Q: What surface of the target does this binder cover?

A: The target is a polyketide cyclase/dehydrase from Halobacteria. The binder, a nanobody, covers helical stretches from near both ends of the target chain, along with neighbouring loops. The patch mixes charged and hydrophobic side chains.

Q: Here is the target sequence: MATTTIEETHVSKVFVAADYRTVWEYITDPMNVPECYPNWTTSVAPEKRHYRGVGTRGDEFTMTPHLDEESGVVDFEIDAGSPVERPRSRLFAIDEHHCLLIHLAVRWEGVDDHGWQEHKRETDEDLGRMKRLVEIDS

And here is the starting nanobody: QLQLVESGGGLVQAGGSMRLSCAASGTIPNYMMGWHRQAPGKQRELVAKIRRDKPKYDDSVKGRFTISRDNTKNTVYLQMNSLKVEDTAVYYCAALDLKYDLTEYWGQGTQVTVSS

In silico complex, binder last:
Amino acid sequence: MATTTIEETHVSKVFVAADYRTVWEYITDPMNVPECYPNWTTSVAPEKRHYRGVGTRGDEFTMTPHLDEESGVVDFEIDAGSPVERPRSRLFAIDEHHCLLIHLAVRWEGVDDHGWQEHKRETDEDLGRMKRLVEIDS
Amino acid sequence: QLQLVESGGGLVQAGGSMRLSCAASGTIPNYMMGWHRQAPGKQRELVAKIRRDKPKYDDSVKGRFTISRDNTKNTVYLQMNSLKVEDTAVYYCAALDLKYDLTEYWGQGTQVTVSS
């Protein structure tokens, strides 16, 4: 990447009213992706070293989790060709019953301004949905 | 609109067993399914719920009750063992749409009566 500015990134964040282990177990299970992101993922299935996904447009992709429970790292590597994408999330315990979940989006090459603004909005909505789903499940 | 129909209730002696069934009118893999109960004069309370293959139970029924689902038959079950008089209630099946709008659906209920 030649140049990256603050305007080429976006941070989504939510407080989740659940204990750390409950939130961790939910957000790190790739099988939960279709319910968290219904607008871009139709299905996910386990494979030997990763997960195979089908997007809402019929496109296939692979998903490889890169997780660190102690540090709260939740990075899913998404490969649908080139370039490979890696959405990044971090989970922090705030207190015994609350967590902070954050997600970093980085603008990708070729997206126009309208598409980037829509992506930022959709990412915020996805995290809000994930918060609700975890809280319902706990 | 998803419709839920419970069956399998009735009269049983304390210490006995009973299995409840809940038939859904559509496919259920994307729903969190659950059983609630309401004794006369009491508030409806959660008994058990299951998301995909991960069940959770109220403490009062852990080790005695088992929730399970058969997605090929669009059916959810509650196996109740070691029944106690305090388990007497109307049992309701519930479904929560986890994929889209988080809409909650309820069955009509089935009576379970445990006699001493």
């Amino acid at each position: 990447m030649a140049t990256t500015t603050i305007e080429e990134t976006h941070v989504s964040k939510v407080f989740v009213a659940a204990d750390y282990r409950t939130v961790w177990e939910y957000i790190t299970d790739p099988m939960n992706v279709p319910e968290c992101y219904p607008n871009w993922t139709t299905s996910v299935a386990p494979e030997k070293r990763h997960y195979r996904g089908v997007g809402t447009r019929g496109d296939e992709f692979t998903m490889t989790p890169h997780l660190d429970e102690e540090s709260g790292v939740v990075d899913f590597e998404i490969d649908a060709g080139s370039p490979v994408e890696r959405p990044r999330s971090r989970l922090f315990a705030i207190d015994e019953h609350h967590c902070l979940l954050i997600h970093l989006a980085v603008r990708w090459e070729g997206v126009d301004d309208h598409g980037w603004q829509e992506h930022k909005r959709e990412t915020d909505e996805d995290l809000g949905r994930m918060k609700r789903l975890v809280e319902i499940d706990s | 609109q998803l419709q839920l129909v419970e069956s399998g209730g009735g009269l049983v002696q304390a210490g006995g067993s009973m299995r409840l069934s809940c038939a859904a009118s559509g496919t259920i893999p994307n729903y969190m399914m659950g059983w609630h109960r309401q004794a006369p004069g009491k508030q409806r309370e959660l008994v058990a719920k299951i998301r995909r293959d991960k069940p959770k139970y109220d403490d009062s029924v852990k080790g005695r009750f088992t929730i399970s689902r058969d997605n090929t038959k669009n059916t959810v079950y509650l196996q109740m063992n070691s029944l106690k008089v305090e388990d007497t209630a109307v049992y309701y099946c519930a479904a929560l749409d986890l994929k889209y709008d988080l809409t909650e659906y309820w069955g009509q209920g089935t009576q379970v009566t445990v006699s001493s």

How are its mutants judged?

A: Structures and binding effects alike come from computer modelling, not measurement. Each mutant is built on and compared with the reference, meaning the best design so far. Numbering runs sequentially along each chain rather than following an antibody scheme.

Q: Is L to I at position 96 expected to increase the binder's affinity for the target?

A: Yes, a large increase is expected. Both side chains rest against target I136 from CDR3. Elsewhere, binder M32 gains packing against target D137, and binder R52 gains a hydrogen bond to the backbone of target M31. Isoleucine branches closer to the backbone, which may seat the neighbouring loops better. This mutant becomes the reference.

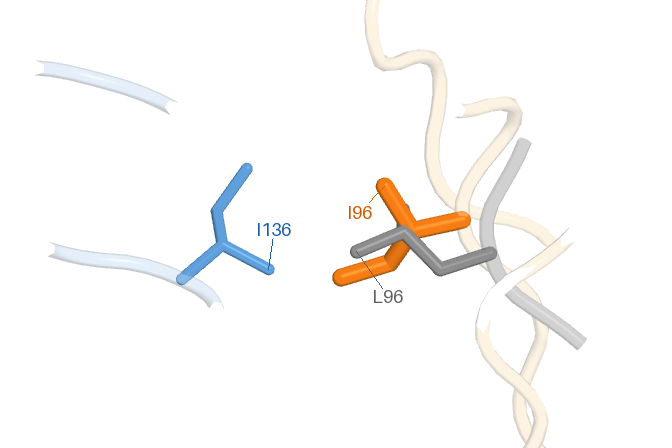
L to I at position 96 beside target I136, with the old side chain gray, the new one orange and target residues blue. The close-ups each come from a single predicted structure, whose polar contacts are dashed; only those that persist from model to model count as bonds in the text.

Q: How would binding shift with L to K at position 102?

A: It is predicted to weaken sharply. This CDR3 leucine lies against target R132, L133 and I136, whereas the lysine mutant cannot be placed reliably. A positive charge probably suits neither the hydrophobic patch nor the nearby arginine.

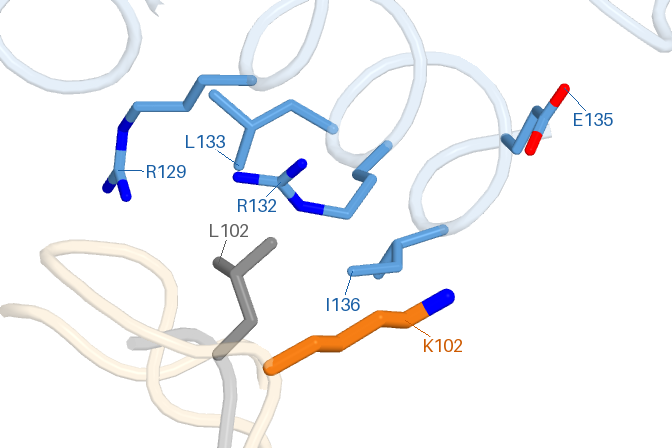
L to K at position 102, overlaid on the reference pose, with target R129, R132, L133, E135 and I136.

Q: Would K to H at position 56 be considered affinity-maturing?

A: No, it erodes predicted affinity severely. This CDR2 lysine forms a salt bridge with target D137 and a hydrogen bond to its backbone. With histidine, no dependable binding mode emerges. Being shorter and mostly neutral, it probably cannot replace those bonds.

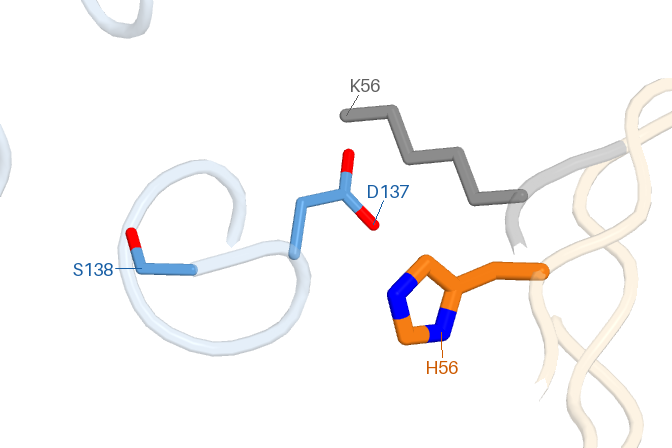
K to H at position 56, with target D137 and S138.

Q: Is L to D at position 102 expected to increase affinity?

A: No, a large decrease is expected, and the mutant's placement is uncertain. Burying a carboxylate where leucine meets target L133 and I136 is probably costly, even with target R132 nearby. Both charges fare badly, suggesting a need for nonpolar contact.

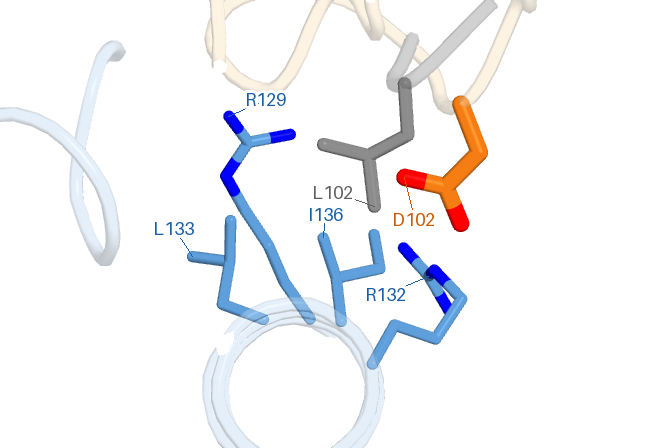
L to D at position 102, overlaid on the reference pose, with target R129, R132, L133 and I136.

Q: How would binding shift if the binder took on K to N at position 56?

A: It would likely weaken greatly, and the model finds no convincing complex. Asparagine can donate hydrogen bonds, but like histidine it lacks the reach and full charge that lysine seems to need at target D137.

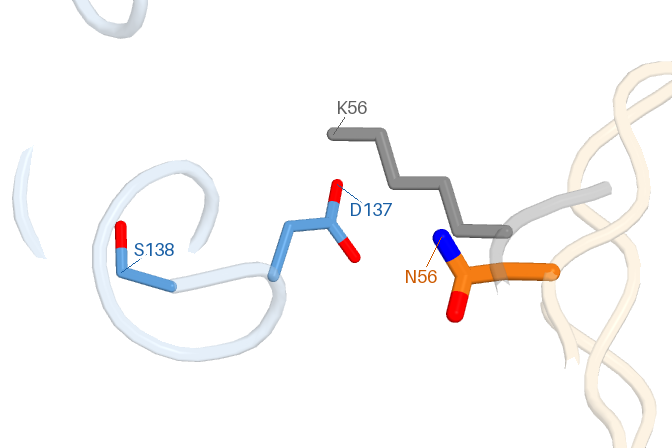
K to N at position 56, with target D137 and S138.

Q: Would R to S at position 51 mature affinity?

A: No, predicted affinity falls steeply. This CDR2 arginine packs against target Y26 and D137, hydrogen-bonds to N32, and forms salt bridges with E35 and D137, linking both parts of the site. Serine is presumably too small to span them, and the mutant has no trustworthy pose.

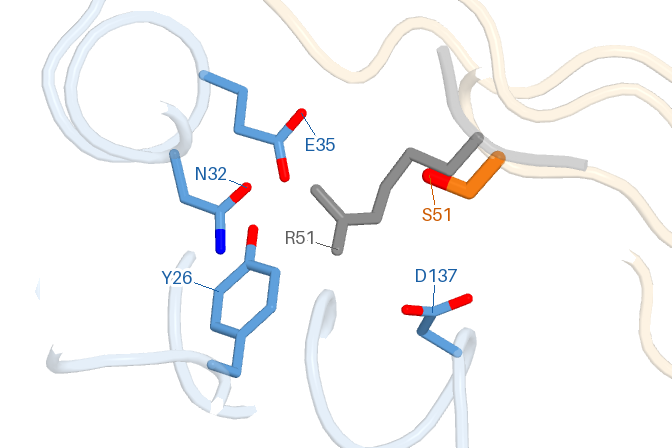
R to S at position 51, with target Y26, N32, E35 and D137.

Q: Is M to L at position 32 expected to raise affinity?

A: No, a large drop is expected. The CDR1 methionine sits against target I136 and D137, while leucine only grazes I136. Binder L102 also loses contact with target L133. Methionine's longer, flexible chain may reach a surface that branched leucine cannot.

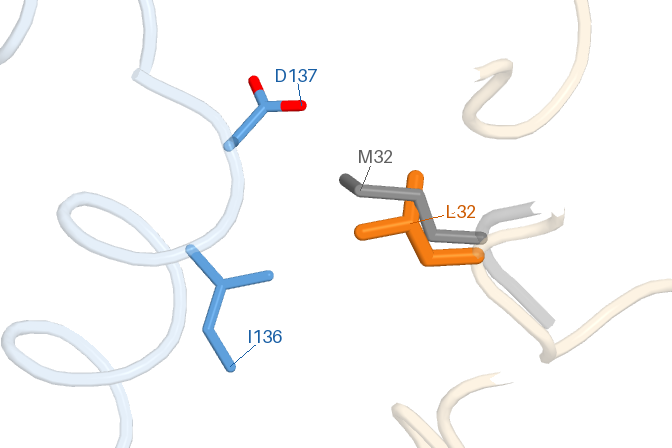
M to L at position 32, with target I136 and D137.

Q: How would binding respond to Y to R at position 100?

A: It is predicted to strengthen. Either residue hydrogen-bonds to target R129 through the CDR3 backbone, so the direct contact does not explain the gain. Next door, binder K99 picks up packing against target P34 and a hydrogen bond to the backbone of T42, while binder K49 loses packing against target D137. The loop may settle differently. This mutation joins I96 in the reference.

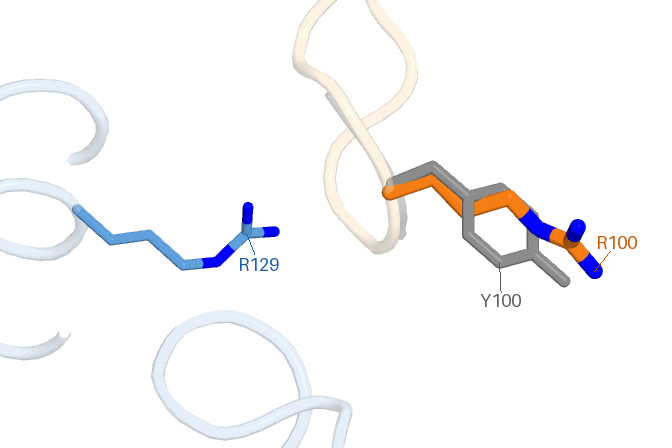
Y to R at position 100, with target R129.

Q: Would K to R at position 99 count as affinity-maturing?

A: Yes, it is predicted to mature affinity. Arginine keeps lysine's contacts with target P34 and T42, adds packing against P38, and adds hydrogen bonds to the backbones of P34, P38 and T41. Its broad guanidinium group probably serves these carbonyls better than lysine's amine does. The reference now carries I96, R99 and R100.

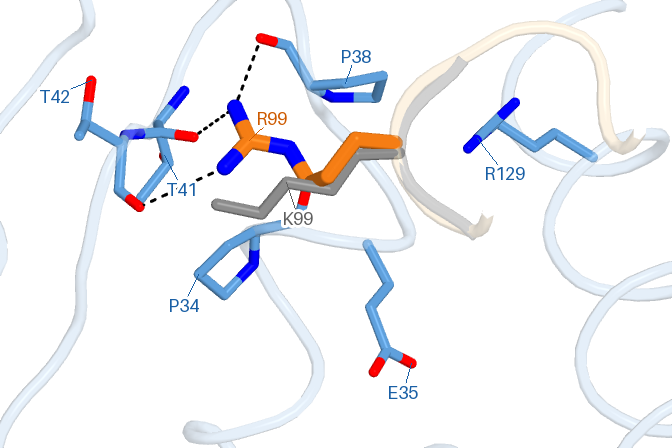
K to R at position 99, with target P34, E35, P38, T41, T42 and R129.

Q: Is R to N at position 51 expected to increase affinity?

A: No, a decrease is expected. Arginine's network with target Y26, N32, E35 and D137 shrinks to a hydrogen bond with E35. Binder R99 gains packing against target E35 but loses its bonds to the backbones of P34, P38 and T41. Removing the salt bridges thus seems to disturb CDR3 as well.

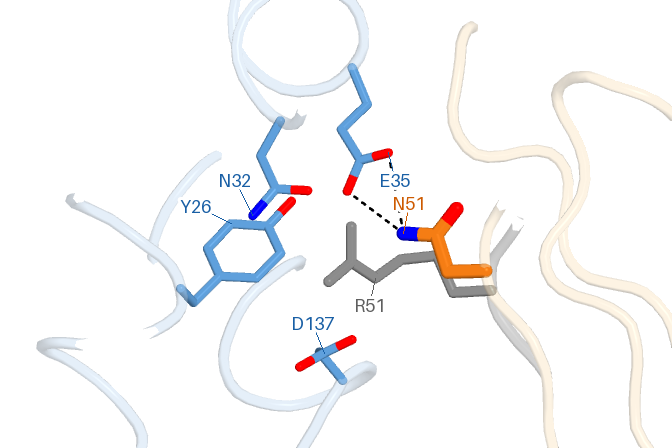
R to N at position 51, with target Y26, N32, E35 and D137.

Q: How would binding shift with L to W at position 102?

A: A large weakening is predicted, with no reliable docking arrangement. Tryptophan is hydrophobic but probably too bulky for leucine's place against target R132, L133 and I136. Size appears to matter here alongside polarity.

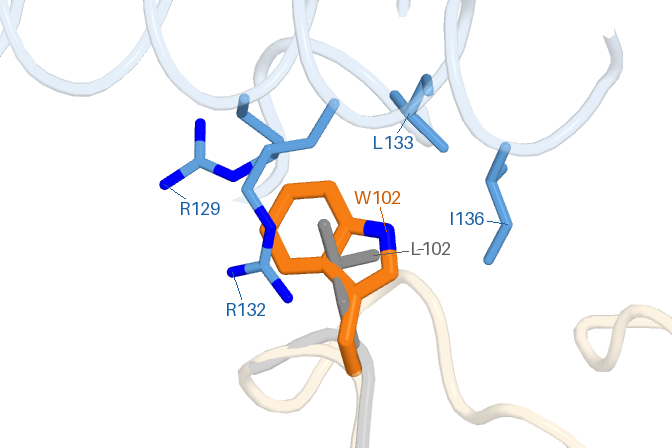
L to W at position 102, overlaid on the reference pose, with target R129, R132, L133 and I136.

Q: Would P to S at position 29 be an affinity-maturing mutation?

A: No, predicted affinity stays about flat. Neither residue at this CDR1 position touches the target consistently, which probably explains the indifference. The reference keeps its proline.

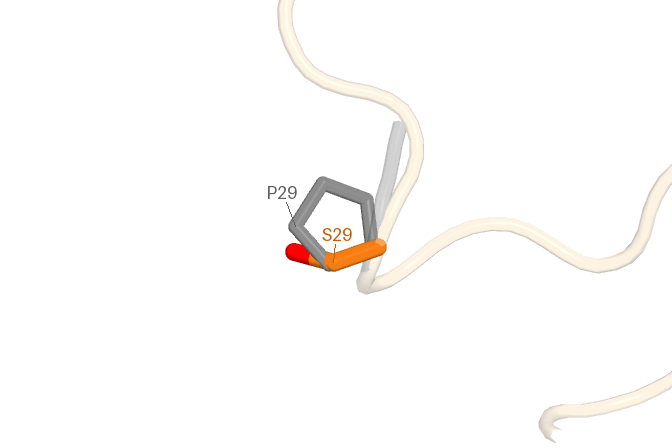
P to S at position 29, with no target residue close enough to be drawn.

Q: Is R to S at position 99 expected to improve affinity?

A: No, a large decrease is expected. Serine only brushes target P38 and R129, and arginine's hydrogen bonds to the target backbone disappear. Binder L98 trades target E35 for L133, which binder L102 stops touching. Serine seems too short to anchor this part of CDR3.

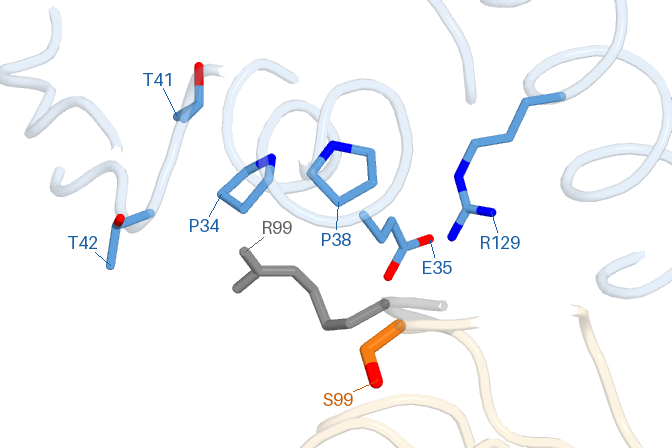
R to S at position 99, with target P34, E35, P38, T41, T42 and R129.

Q: How would binding change with M to H at position 32?

A: It is predicted to weaken greatly. Histidine keeps the contact with target I136 but, like leucine, misses D137. Binder K54 gains a salt bridge with target D29, while binder R99 loses its bond to the backbone of target P38. Covering both I136 and D137 may be methionine's advantage.

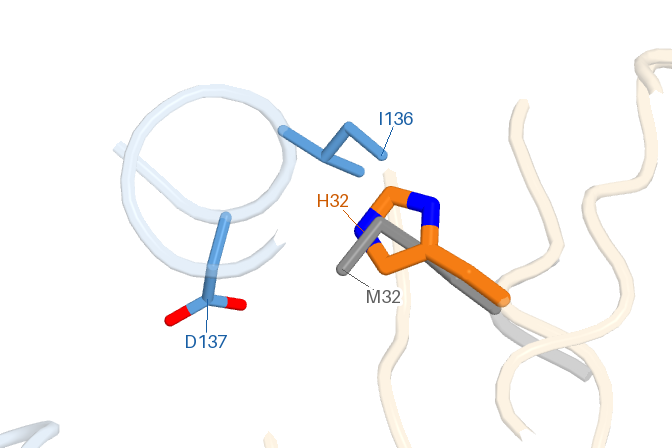
M to H at position 32, with target I136 and D137.

Q: Would R to P at position 99 mature affinity?

A: No, it erodes computed affinity severely and leaves the binding geometry unresolved. Proline cannot donate the hydrogen bonds that arginine gives to target P34, P38, T41 and T42, and its ring may also distort CDR3.

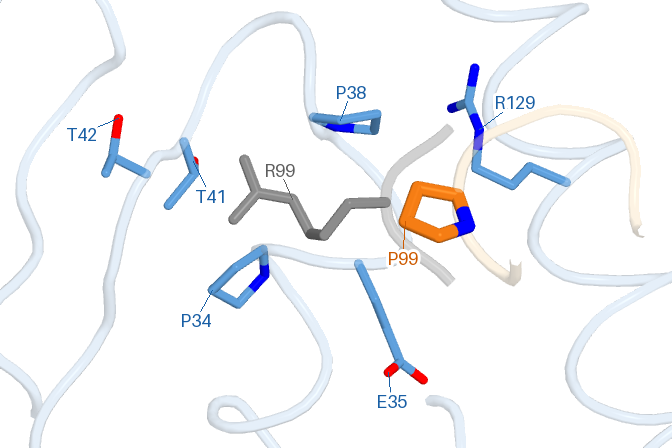
R to P at position 99, with target P34, E35, P38, T41, T42 and R129.

Q: Is R to Y at position 51 expected to increase affinity?

A: No, a steep decrease is expected, and no credible pose emerges. Tyrosine is large but cannot form arginine's salt bridges with target E35 and D137. Taken with serine and asparagine, it suggests that this position needs positive charge as well as reach.

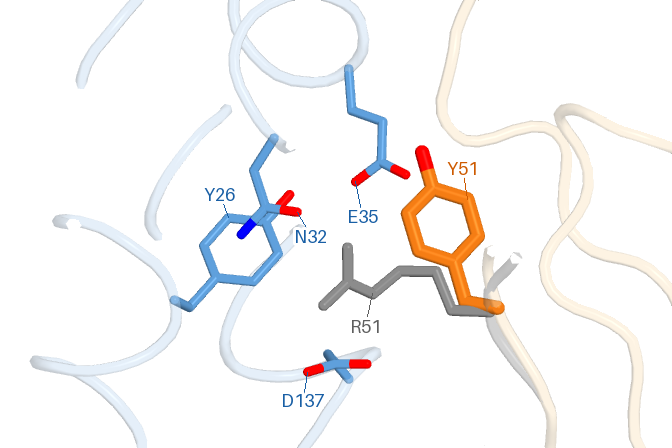
R to Y at position 51, overlaid on the reference pose, with target Y26, N32, E35 and D137.

Q: How would binding shift with R to K at position 52?

A: It is predicted to weaken sharply. Lysine preserves this CDR2 residue's hydrogen bonds to target N32 and the backbone of M31, but loses the packing against M31 and the salt bridge with E35. Binder R99 also loses its bond to target P38, and binder L102 its contact with target L133. Arginine's shape apparently matters beyond its charge.

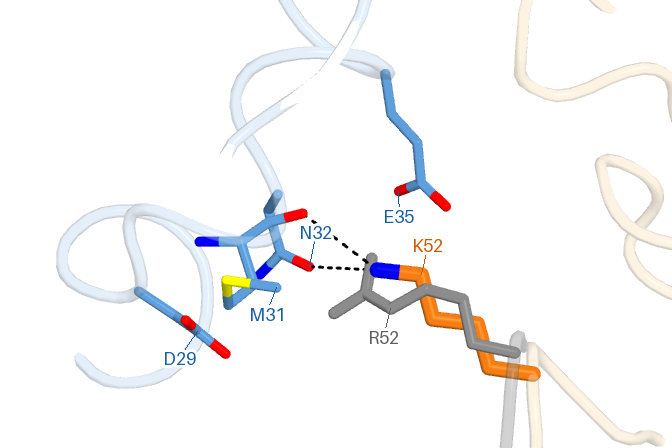
R to K at position 52, with target D29, M31, N32 and E35.

Q: Which design ranks highest overall?

A: The one combining L to I at position 96, K to R at position 99 and Y to R at position 100. It is predicted to bind far better than the start, and its interface is modelled with confidence.

Its sequence is: QLQLVESGGGLVQAGGSMRLSCAASGTIPNYMMGWHRQAPGKQRELVAKIRRDKPKYDDSVKGRFTISRDNTKNTVYLQMNSLKVEDTAVYYCAAIDLRRDLTEYWGQGTQVTVSS

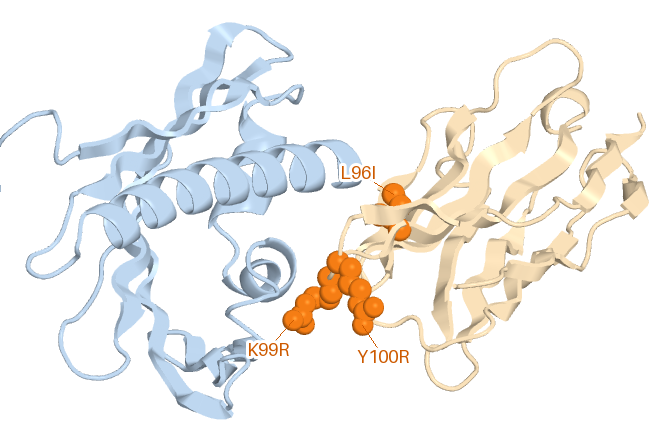
The whole final complex, with the target pale blue, the binder pale orange and the side chains that differ from the start as orange spheres.

Q: What does this target want from a binder?

A: The predictions favor long, positive side chains in CDR2 facing target E35 and D137: arginine at positions 51 and 52, and lysine at 56. Binder K49 also bonds to the backbone at the target's end, though no mutant tests it.

Around target I136, they favor nonpolar side chains of particular shapes: methionine at binder position 32, isoleucine at 96 and leucine at 102. Arginine is preferred at 99, where it reaches the backbone of target P34, P38, T41 and T42, and over tyrosine at 100, for less clear reasons.

They argue against charge or great bulk at 102, neutral replacements at 51 and 56, serine or proline at 99, and histidine at 32. Even conservative swaps, such as lysine at 52 or leucine at 32, carry large predicted costs, whereas position 29, with no steady target contact, tolerates serine.